# Mutational analysis of a minibinder against a Sulfuricurvum nucleotidyltransferase family protein

The target was a nucleotidyltransferase family protein from unclassified Sulfuricurvum.

Target sequence: MTKSLILNFLQQNKEMIKTKYQVKQIGLFGSYVKGLETDESDIDILVDMPSSFDNYYDLKEFLESSLQKRVDLGLIGTVREHLKEKILSEVEYVR

Starting binder sequence: SYKIVKKEGKKLLKKLEKILKKAEDLGLDEDNEEFKEAKIAIKMLKDIKKKIKEALKAGKGGKKRLKRLSKGSGKFLENLISIVEDAIARQ

In silico complex, binder last:
């Protein structure tokens, strides 16, 4: 599992993800975007989406089943302010 | 195992009820540039609280949903609670 494979997957599924889960933006950050991942690394994904727990968890399950790895799915609106600058500086959004 | 999941669900529900009431009494769920993260977290916790109540009313048929709401959301849920608790503490 690599950065390019994850970003290509997100790009190919972006319209379905946006429509089904009401996602405005989705991107990759963390170890995979930086090329520092190990086989133990979770995939760090940032989303802009409404505060719906069902949509959040359904999206998380879709991503995990599709990528066959654990996904740490973060809502941009609940990212702690002291982490926000770092995460936004490294995140790579699709389209 | 339903008995354990139900007990944990009720414990979480009580915790959310206390935190959300205090946040509402302090006006943290209203539009405010200073507390916009807390407003978002409160809205999500209200949704989770409502769904825990619904899952508890469903009895054994709600076991999977109740487990999802309490254990499956672990780190995400802890972060939401922490945001609201920090906002309360700053008042």

All structures and outcomes described here were predicted by computation, and none was measured experimentally.

## 1. K36E and R65Y

The predicted affinity of the K36E/R65Y mutant rose far above that of the starting design, making it the new baseline. On binder helix 3, Arg65 had formed a salt bridge with target Asp54, whereas Tyr65 only grazed target Phe53 and Asp54. Binder Arg68 took over the bridge, and binder Phe76 gained packing against target Phe53. Position 36, on helix 2, had no persistent target contact in either form. The rearrangement may have helped, but neither mutation was tested alone.

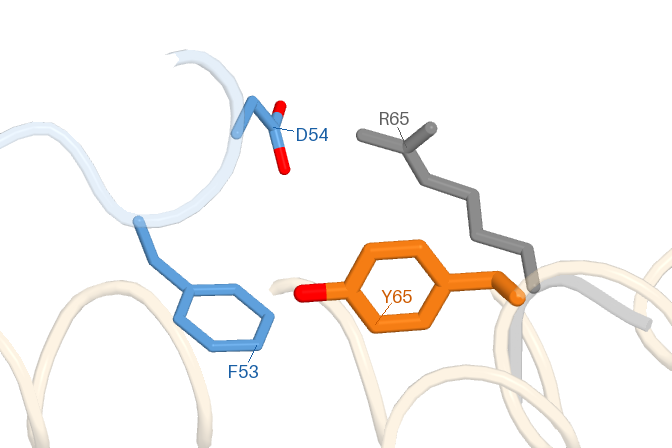
R65Y beside target Phe53 and Asp54, with the old side chain in gray, the new one in orange and target residues in blue. Here and below, any dashes link polar atoms that lie close in one sampled model; the discussion ignores those that don't recur across predictions.

## 2. E37P, A41L and S82D

After E37P, A41L and S82D, the binder was predicted to bind tighter, and all three were carried forward. On helix 2, Glu37 had hydrogen-bonded to the backbone of target Glu81, at the price of bringing two negative charges together. In a shifted pose, Pro37 and Leu41 both rested against target Thr78, which Ala41 had not engaged. On helix 3, Asp82 gave up the serine's hydrogen bond to target Arg80. Relief of repulsion and added nonpolar packing plausibly contributed, although their shares were unresolved.

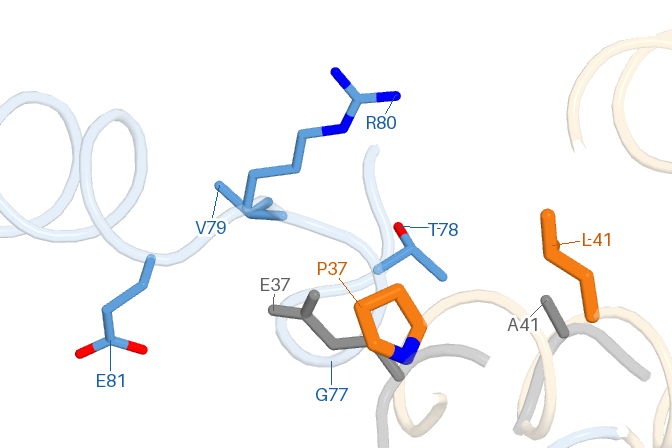
E37P and A41L beside the target segment from Gly77 to Glu81.

## 3. G61K and F76H

Under G61K and F76H, both on helix 3, modelled binding was far worse, and the baseline was kept. Binder Phe76 had lain against target Phe53, Tyr56, Tyr57 and Lys60, of which the smaller, more polar histidine retained only Tyr57. Binder position 61 made no lasting contact either way, though replacing a glycine can strain a backbone. This mutant alone could not show which mutation was responsible.

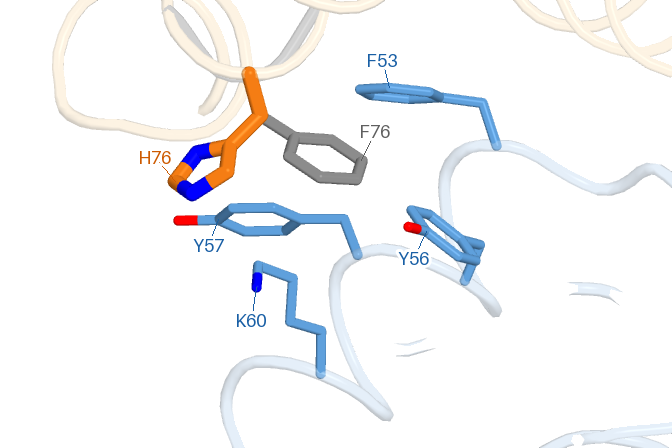
F76H with target Phe53, Tyr56, Tyr57 and Lys60.

## 4. I88K

The I88K mutation was predicted to leave the binder better able to bind the target, and it joined the baseline. Neither residue at this helix 3 position touched the target consistently, but the pose shifted. Binder Glu34 gained a salt bridge with target Arg80, and binder Lys51 and Arg68 gained packing against target Asp54 and Tyr57, respectively, while some other contacts lapsed. The benefit therefore appeared to be indirect.

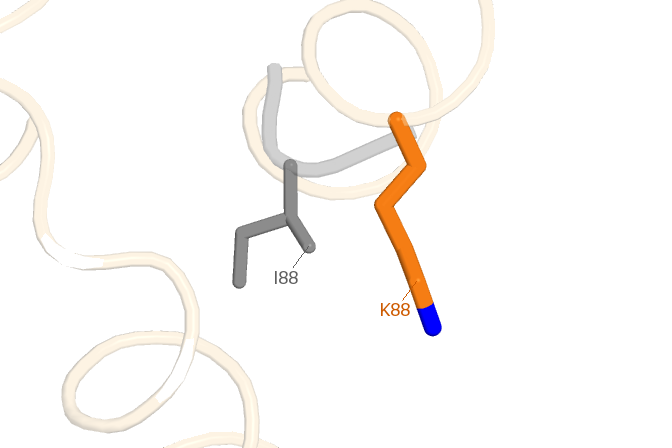
I88K, with the old binder superimposed on the new pose and no target residue near enough to draw.

## 5. P37K and D47K

With P37K and D47K, the binder was expected to bind less tightly, and neither was retained. Binder Lys37 kept the contact with target Thr78 and added a hydrogen bond to the backbone of target Val79 and a salt bridge with target Glu81. Further along helix 2, Lys47 lost the hydrogen bond between Asp47 and the backbone of target Phe53. The bridge from binder Glu34 to target Arg80 also disappeared. These losses may have outweighed the attractive new charge pair.

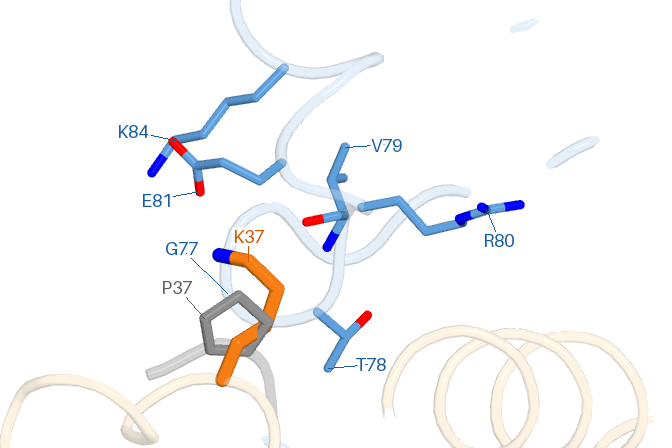
P37K with target Gly77 through Glu81 and Lys84.

## 6. L41V and I83R

Once L41V and I83R were made, the binder was predicted to grip the target far more loosely than the baseline, which remained in place. Binder Val41 still touched target Thr78. On helix 3, Ile83 had packed against target Arg80; Arg83 kept that contact and hydrogen-bonded to the target Thr78 backbone, but set one positive charge beside another. Repulsion was a plausible cause, possibly compounded by the shorter side chain at position 41.

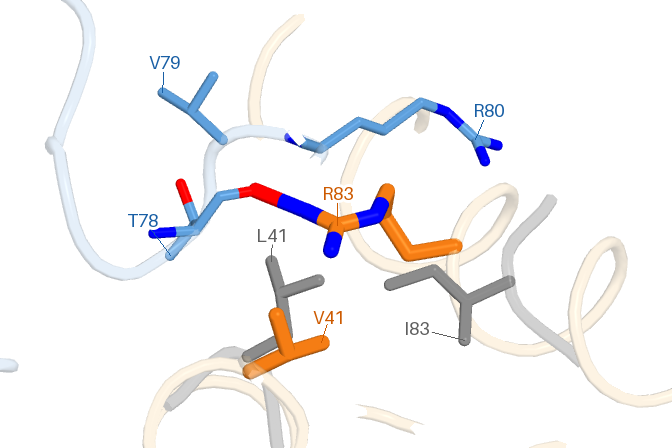
I83R and L41V with target Thr78, Val79 and Arg80.

## 7. P37E, I40Y and L41Y

The computed affinity of the P37E/I40Y/L41Y mutant sank far below the baseline, and it was discarded. All three new helix 2 residues touched target Thr78, as their predecessors had. Tyr40 also reached target Ser51, Leu75 and the backbone of Met49. Elsewhere, target Arg80 lost its contacts with binder Glu34 and Ile83, and target Glu61 lost its bridge to binder Arg68. Accommodating two bulky rings and a restored negative charge may have disturbed the wider interface.

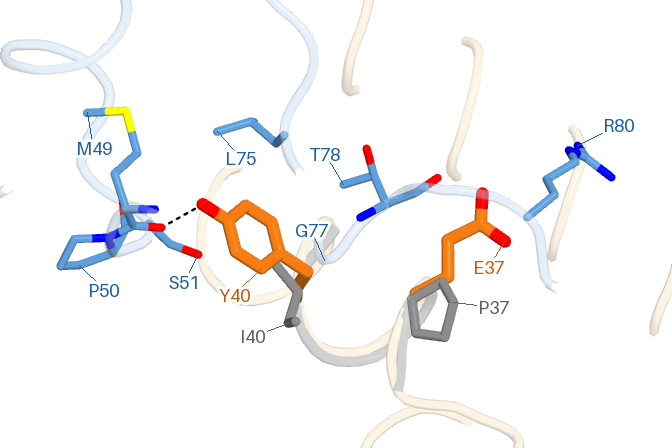
I40Y and P37E with target residues including Met49, Ser51, Leu75, Thr78 and Arg80.

## 8. M44E

After M44E, the modelled binder likely bound more loosely, so methionine was kept. From helix 2, Met44 had covered target Ser51, Ser52 and Phe53. Glutamate hydrogen-bonded to target Ser51 but no longer packed against the other two, and binder Asp47 lost its bond to the target backbone. This single mutation suggested that a polar contact could not replace a long nonpolar side chain beside the target's aromatic ring.

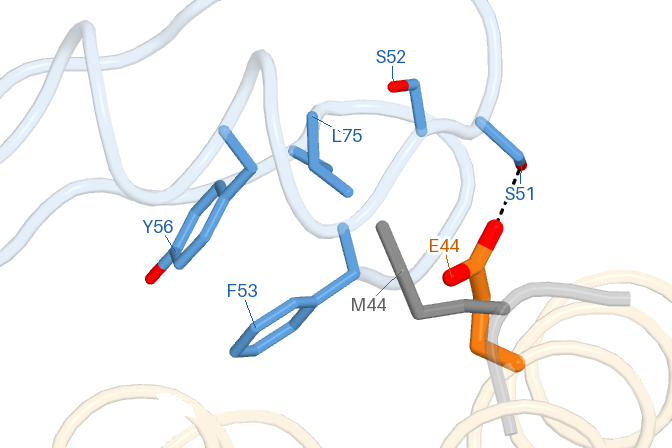
M44E with target Ser51, Ser52, Phe53, Tyr56 and Leu75.

## 9. I83D

Under I83D, predicted binding was worse, and the baseline stood. Binder position 83 traded packing against target Arg80 for a salt bridge with it, while binder Glu34 lost its own bridge to that arginine. Since binder Asp86 already supplied another acidic partner, the added charge probably offered little. Together with mutant 6, this pointed to a preference for nonpolar packing over either charge here.

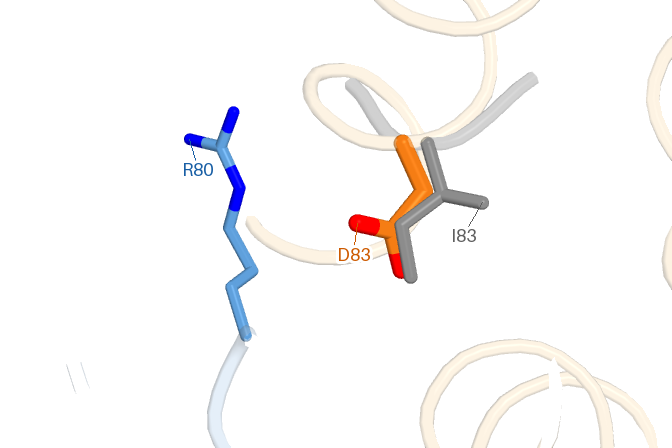
I83D beside target Arg80.

## 10. I40L, M44T and D47L

The I40L, M44T and D47L mutations were predicted to leave the binder far less able to bind, and were dropped. Binder Leu40 preserved packing against target Gly77 and Thr78 and reached Ser51. Binder Thr44 offered a hydrogen bond to target Ser51 in place of methionine's broad packing, and Leu47 could not reproduce the aspartate's bond to the target Phe53 backbone. Weakening both attachments to Phe53 was a likely explanation, consistent with mutants 5 and 8.

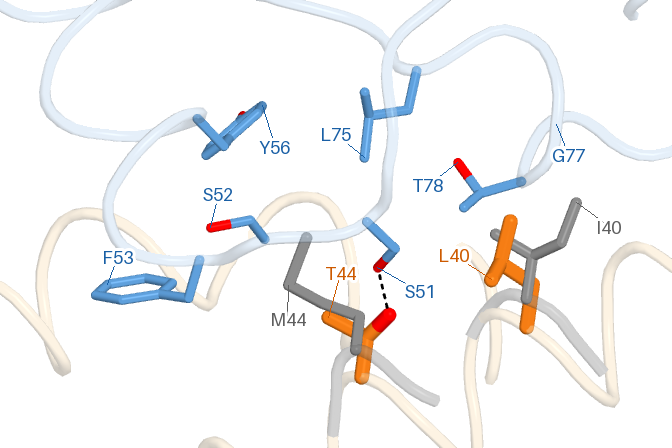
I40L and M44T with target residues including Ser51, Phe53, Gly77 and Thr78.

## 11. R68E and D86Y

With R68E and D86Y, both on helix 3, the binder was expected to bind less tightly, and the baseline was unchanged. Binder Glu68 still leaned on target Tyr57 but lacked the arginine's salt bridges to target Asp58 and Glu61. Binder Tyr86 likewise lost the aspartate's bridge to target Arg80. Poorer charge matching at either site could have accounted for the decline.

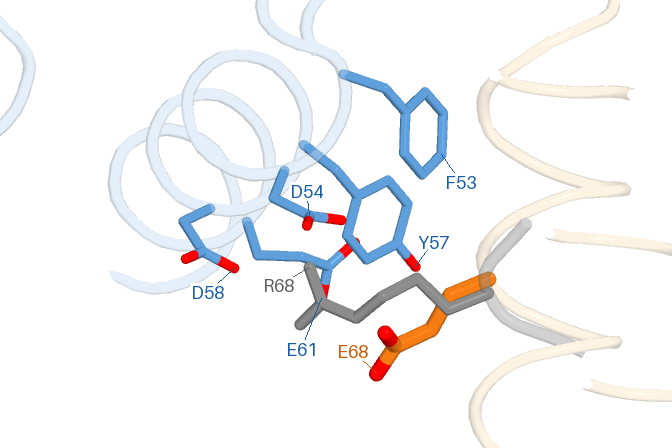
R68E with target Phe53, Asp54, Tyr57, Asp58 and Glu61.

## 12. L69Y and D82N

Once L69Y and D82N were made on helix 3, the binder's predicted grip was looser than the baseline's, and neither was adopted. Binder Tyr69 maintained the leucine's contact with target Phe53 and added a hydrogen bond to target Asp54. Position 82 only brushed target Arg80 in either form. Binder Glu34, Ile40 and Lys43 each lost a contact, so the larger ring may have unsettled the neighbouring helix, though its effect was not isolated.

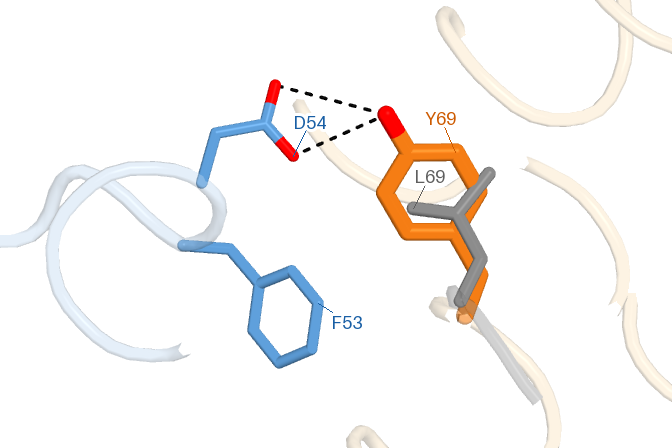
L69Y beside target Phe53 and Asp54.

## 13. R68A and D86T

The predicted affinity of the R68A/D86T mutant fell below the baseline, and it was set aside. Binder Ala68 touched target Tyr57 without bridging to Asp58 or Glu61, and binder Thr86 scarcely reached target Arg80. The same salt bridges were lost as in mutant 11, this time without a charge reversal, suggesting that removing the attraction was itself costly.

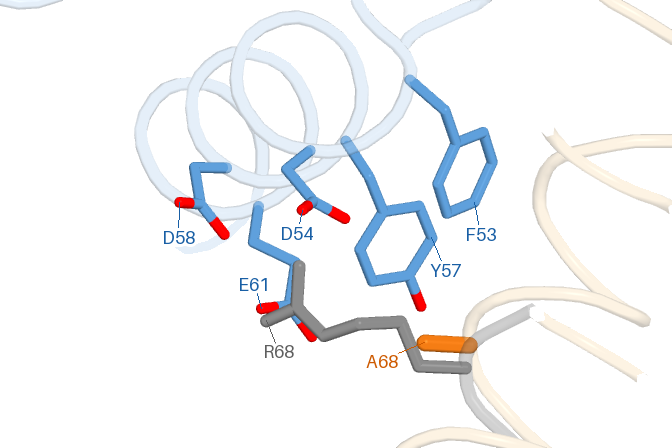
R68A with target Phe53, Asp54, Tyr57, Asp58 and Glu61.

## 14. K22E and I40V

After K22E and I40V, the binder was computed to bind tighter, and this mutant became the baseline. Binder Val40 kept the isoleucine's packing against target Gly77 and Thr78, and its backbone gained a hydrogen bond to target Ser51. The smaller side chain may have allowed helix 2 to settle closer. Position 22, on helix 1, had no stable target contact before or after, but an indirect contribution could not be excluded.

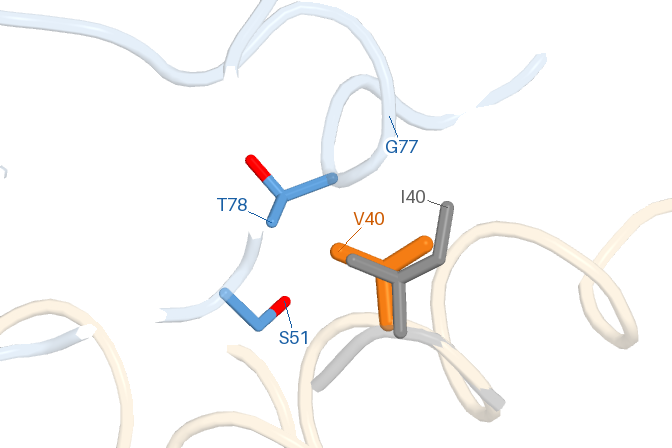
I40V with target Ser51, Gly77 and Thr78.

## 15. K39R and F76H

Under K39R and F76H, predicted binding was essentially unaffected, and the baseline was retained. Binder position 39, on helix 2, engaged the target with neither side chain. Binder Phe76 now lay against target Tyr56 and Leu75, and histidine preserved the Tyr56 contact. This tolerance suggested that the large loss in mutant 3 had arisen from G61K or from the different surroundings of Phe76 in the earlier pose.

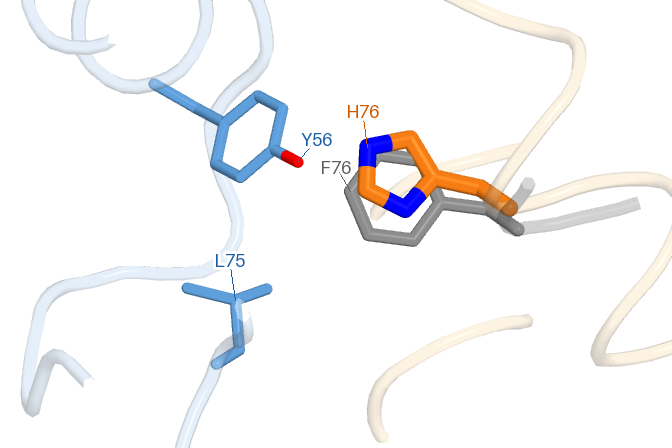
F76H beside target Tyr56 and Leu75.

## 16. L69M

The L69M mutation was predicted to leave the binder less able to bind, so leucine was kept. Both side chains packed against target Phe53. With methionine, however, binder Val40 lost its backbone bond to target Ser51, and binder Arg68 exchanged its bridge to target Glu61 for one to Asp54. As with mutant 12, the compact, branched leucine seemed to seat the binder better than a longer replacement.

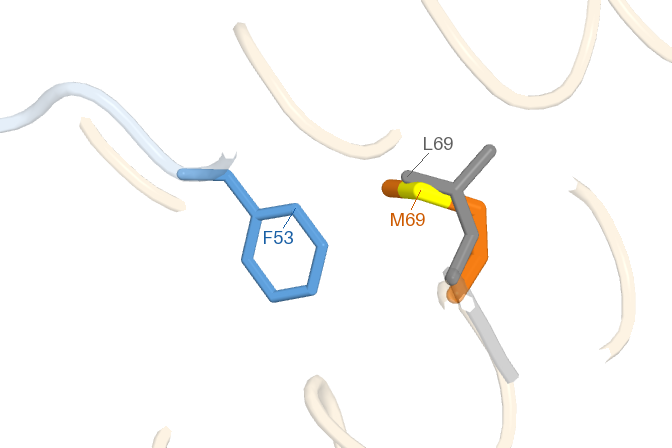
L69M beside target Phe53.

## 17. K51M and R68Q

With K51M and R68Q, the binder was expected to bind far less tightly, and both were rejected. On helix 2, Met51 touched target Phe53 instead of forming the lysine's salt bridge with target Asp54. Binder Gln68 kept only its packing against target Tyr57, losing the bridges to Asp58 and Glu61 and a bond to the Asp54 backbone. A new bridge from binder Lys71 to target Glu61 apparently could not offset the removal of two positive charges from this acidic patch.

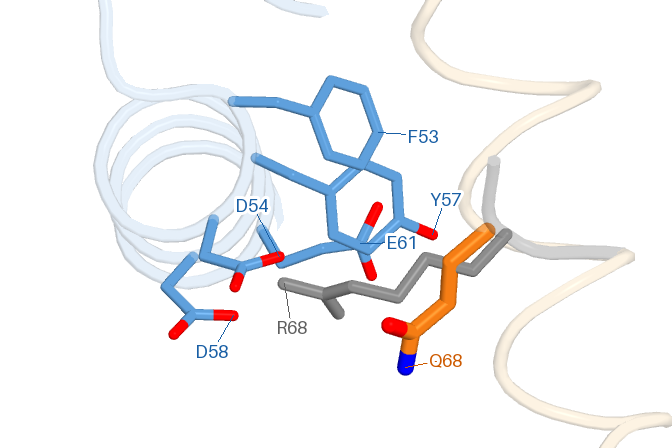
R68Q with target Phe53, Asp54, Tyr57, Asp58 and Glu61.

## 18. I52L and F76H

Once I52L and F76H were made, the binder was predicted to grip the target about as tightly as the baseline, which was kept. Binder position 52, on helix 2, made no sustained target contact in either form. Binder His76 again held target Tyr56 and released Leu75, supporting the inference that a smaller ring sufficed in this pose.

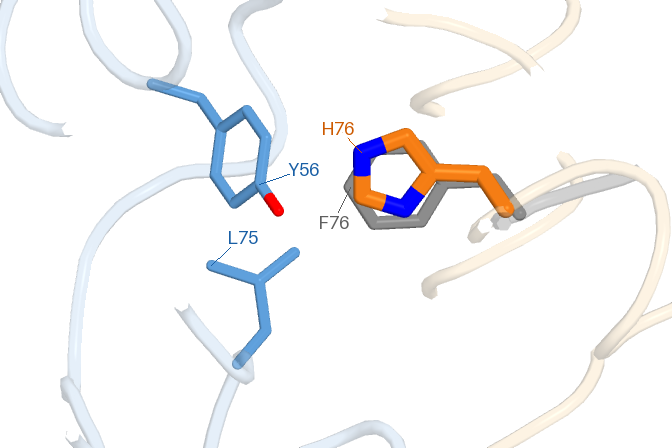
F76H with target Tyr56 and Leu75.

## Final design and the target's preferences

The best design was mutant 14, which carried K22E, K36E, E37P, I40V, A41L, R65Y, S82D and I88K. It was predicted to bind far better than the starting design, and its interface was modelled with confidence.

Final binder sequence: SYKIVKKEGKKLLKKLEKILKEAEDLGLDEDNEEFEPAKVLIKMLKDIKKKIKEALKAGKGGKKYLKRLSKGSGKFLENLIDIVEDAKARQ

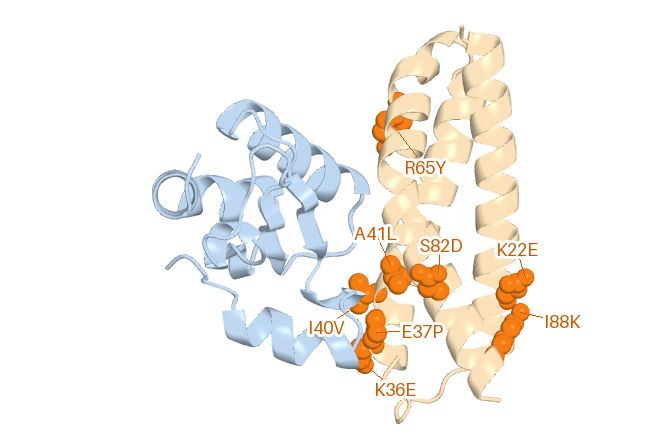
The final complex, with the target in pale blue, the binder in pale orange and side chains that differ from the start as orange spheres.

The predictions favored a nonpolar centre formed by binder helices 2 and 3. Binder Met44, Ile48 and Leu69 surrounded target Phe53, while Asp47 hydrogen-bonded to its backbone. Single mutations supported a long nonpolar side chain at position 44 and leucine at 69. Against target Gly77 and Thr78, the favored binder residues were nonpolar and modest in size: Pro37, Val40 and Leu41. Binder position 76, beside target Tyr56, accepted phenylalanine or histidine in the final pose.

Around this centre, the predictions favored complementary charges. Binder Lys51 and Arg68 met the acidic patch of target Asp54, Asp58 and Glu61, where binder Tyr65 also hydrogen-bonded to Asp54 in the final model. Binder Lys75, which was never varied, paired with target Asp72. Target Arg80 was best served by acidic residues at binder positions 34 and 86 and a nonpolar one at 83.

The predictions disfavored charge at binder position 83, polar residues at 44, and mutants that removed Asp47, stripped the flanking salt bridges or placed large rings at 40 and 41, although most of this evidence came from combined mutations. A new hydrogen bond or salt bridge often failed to improve predicted binding when established contacts were lost along the way.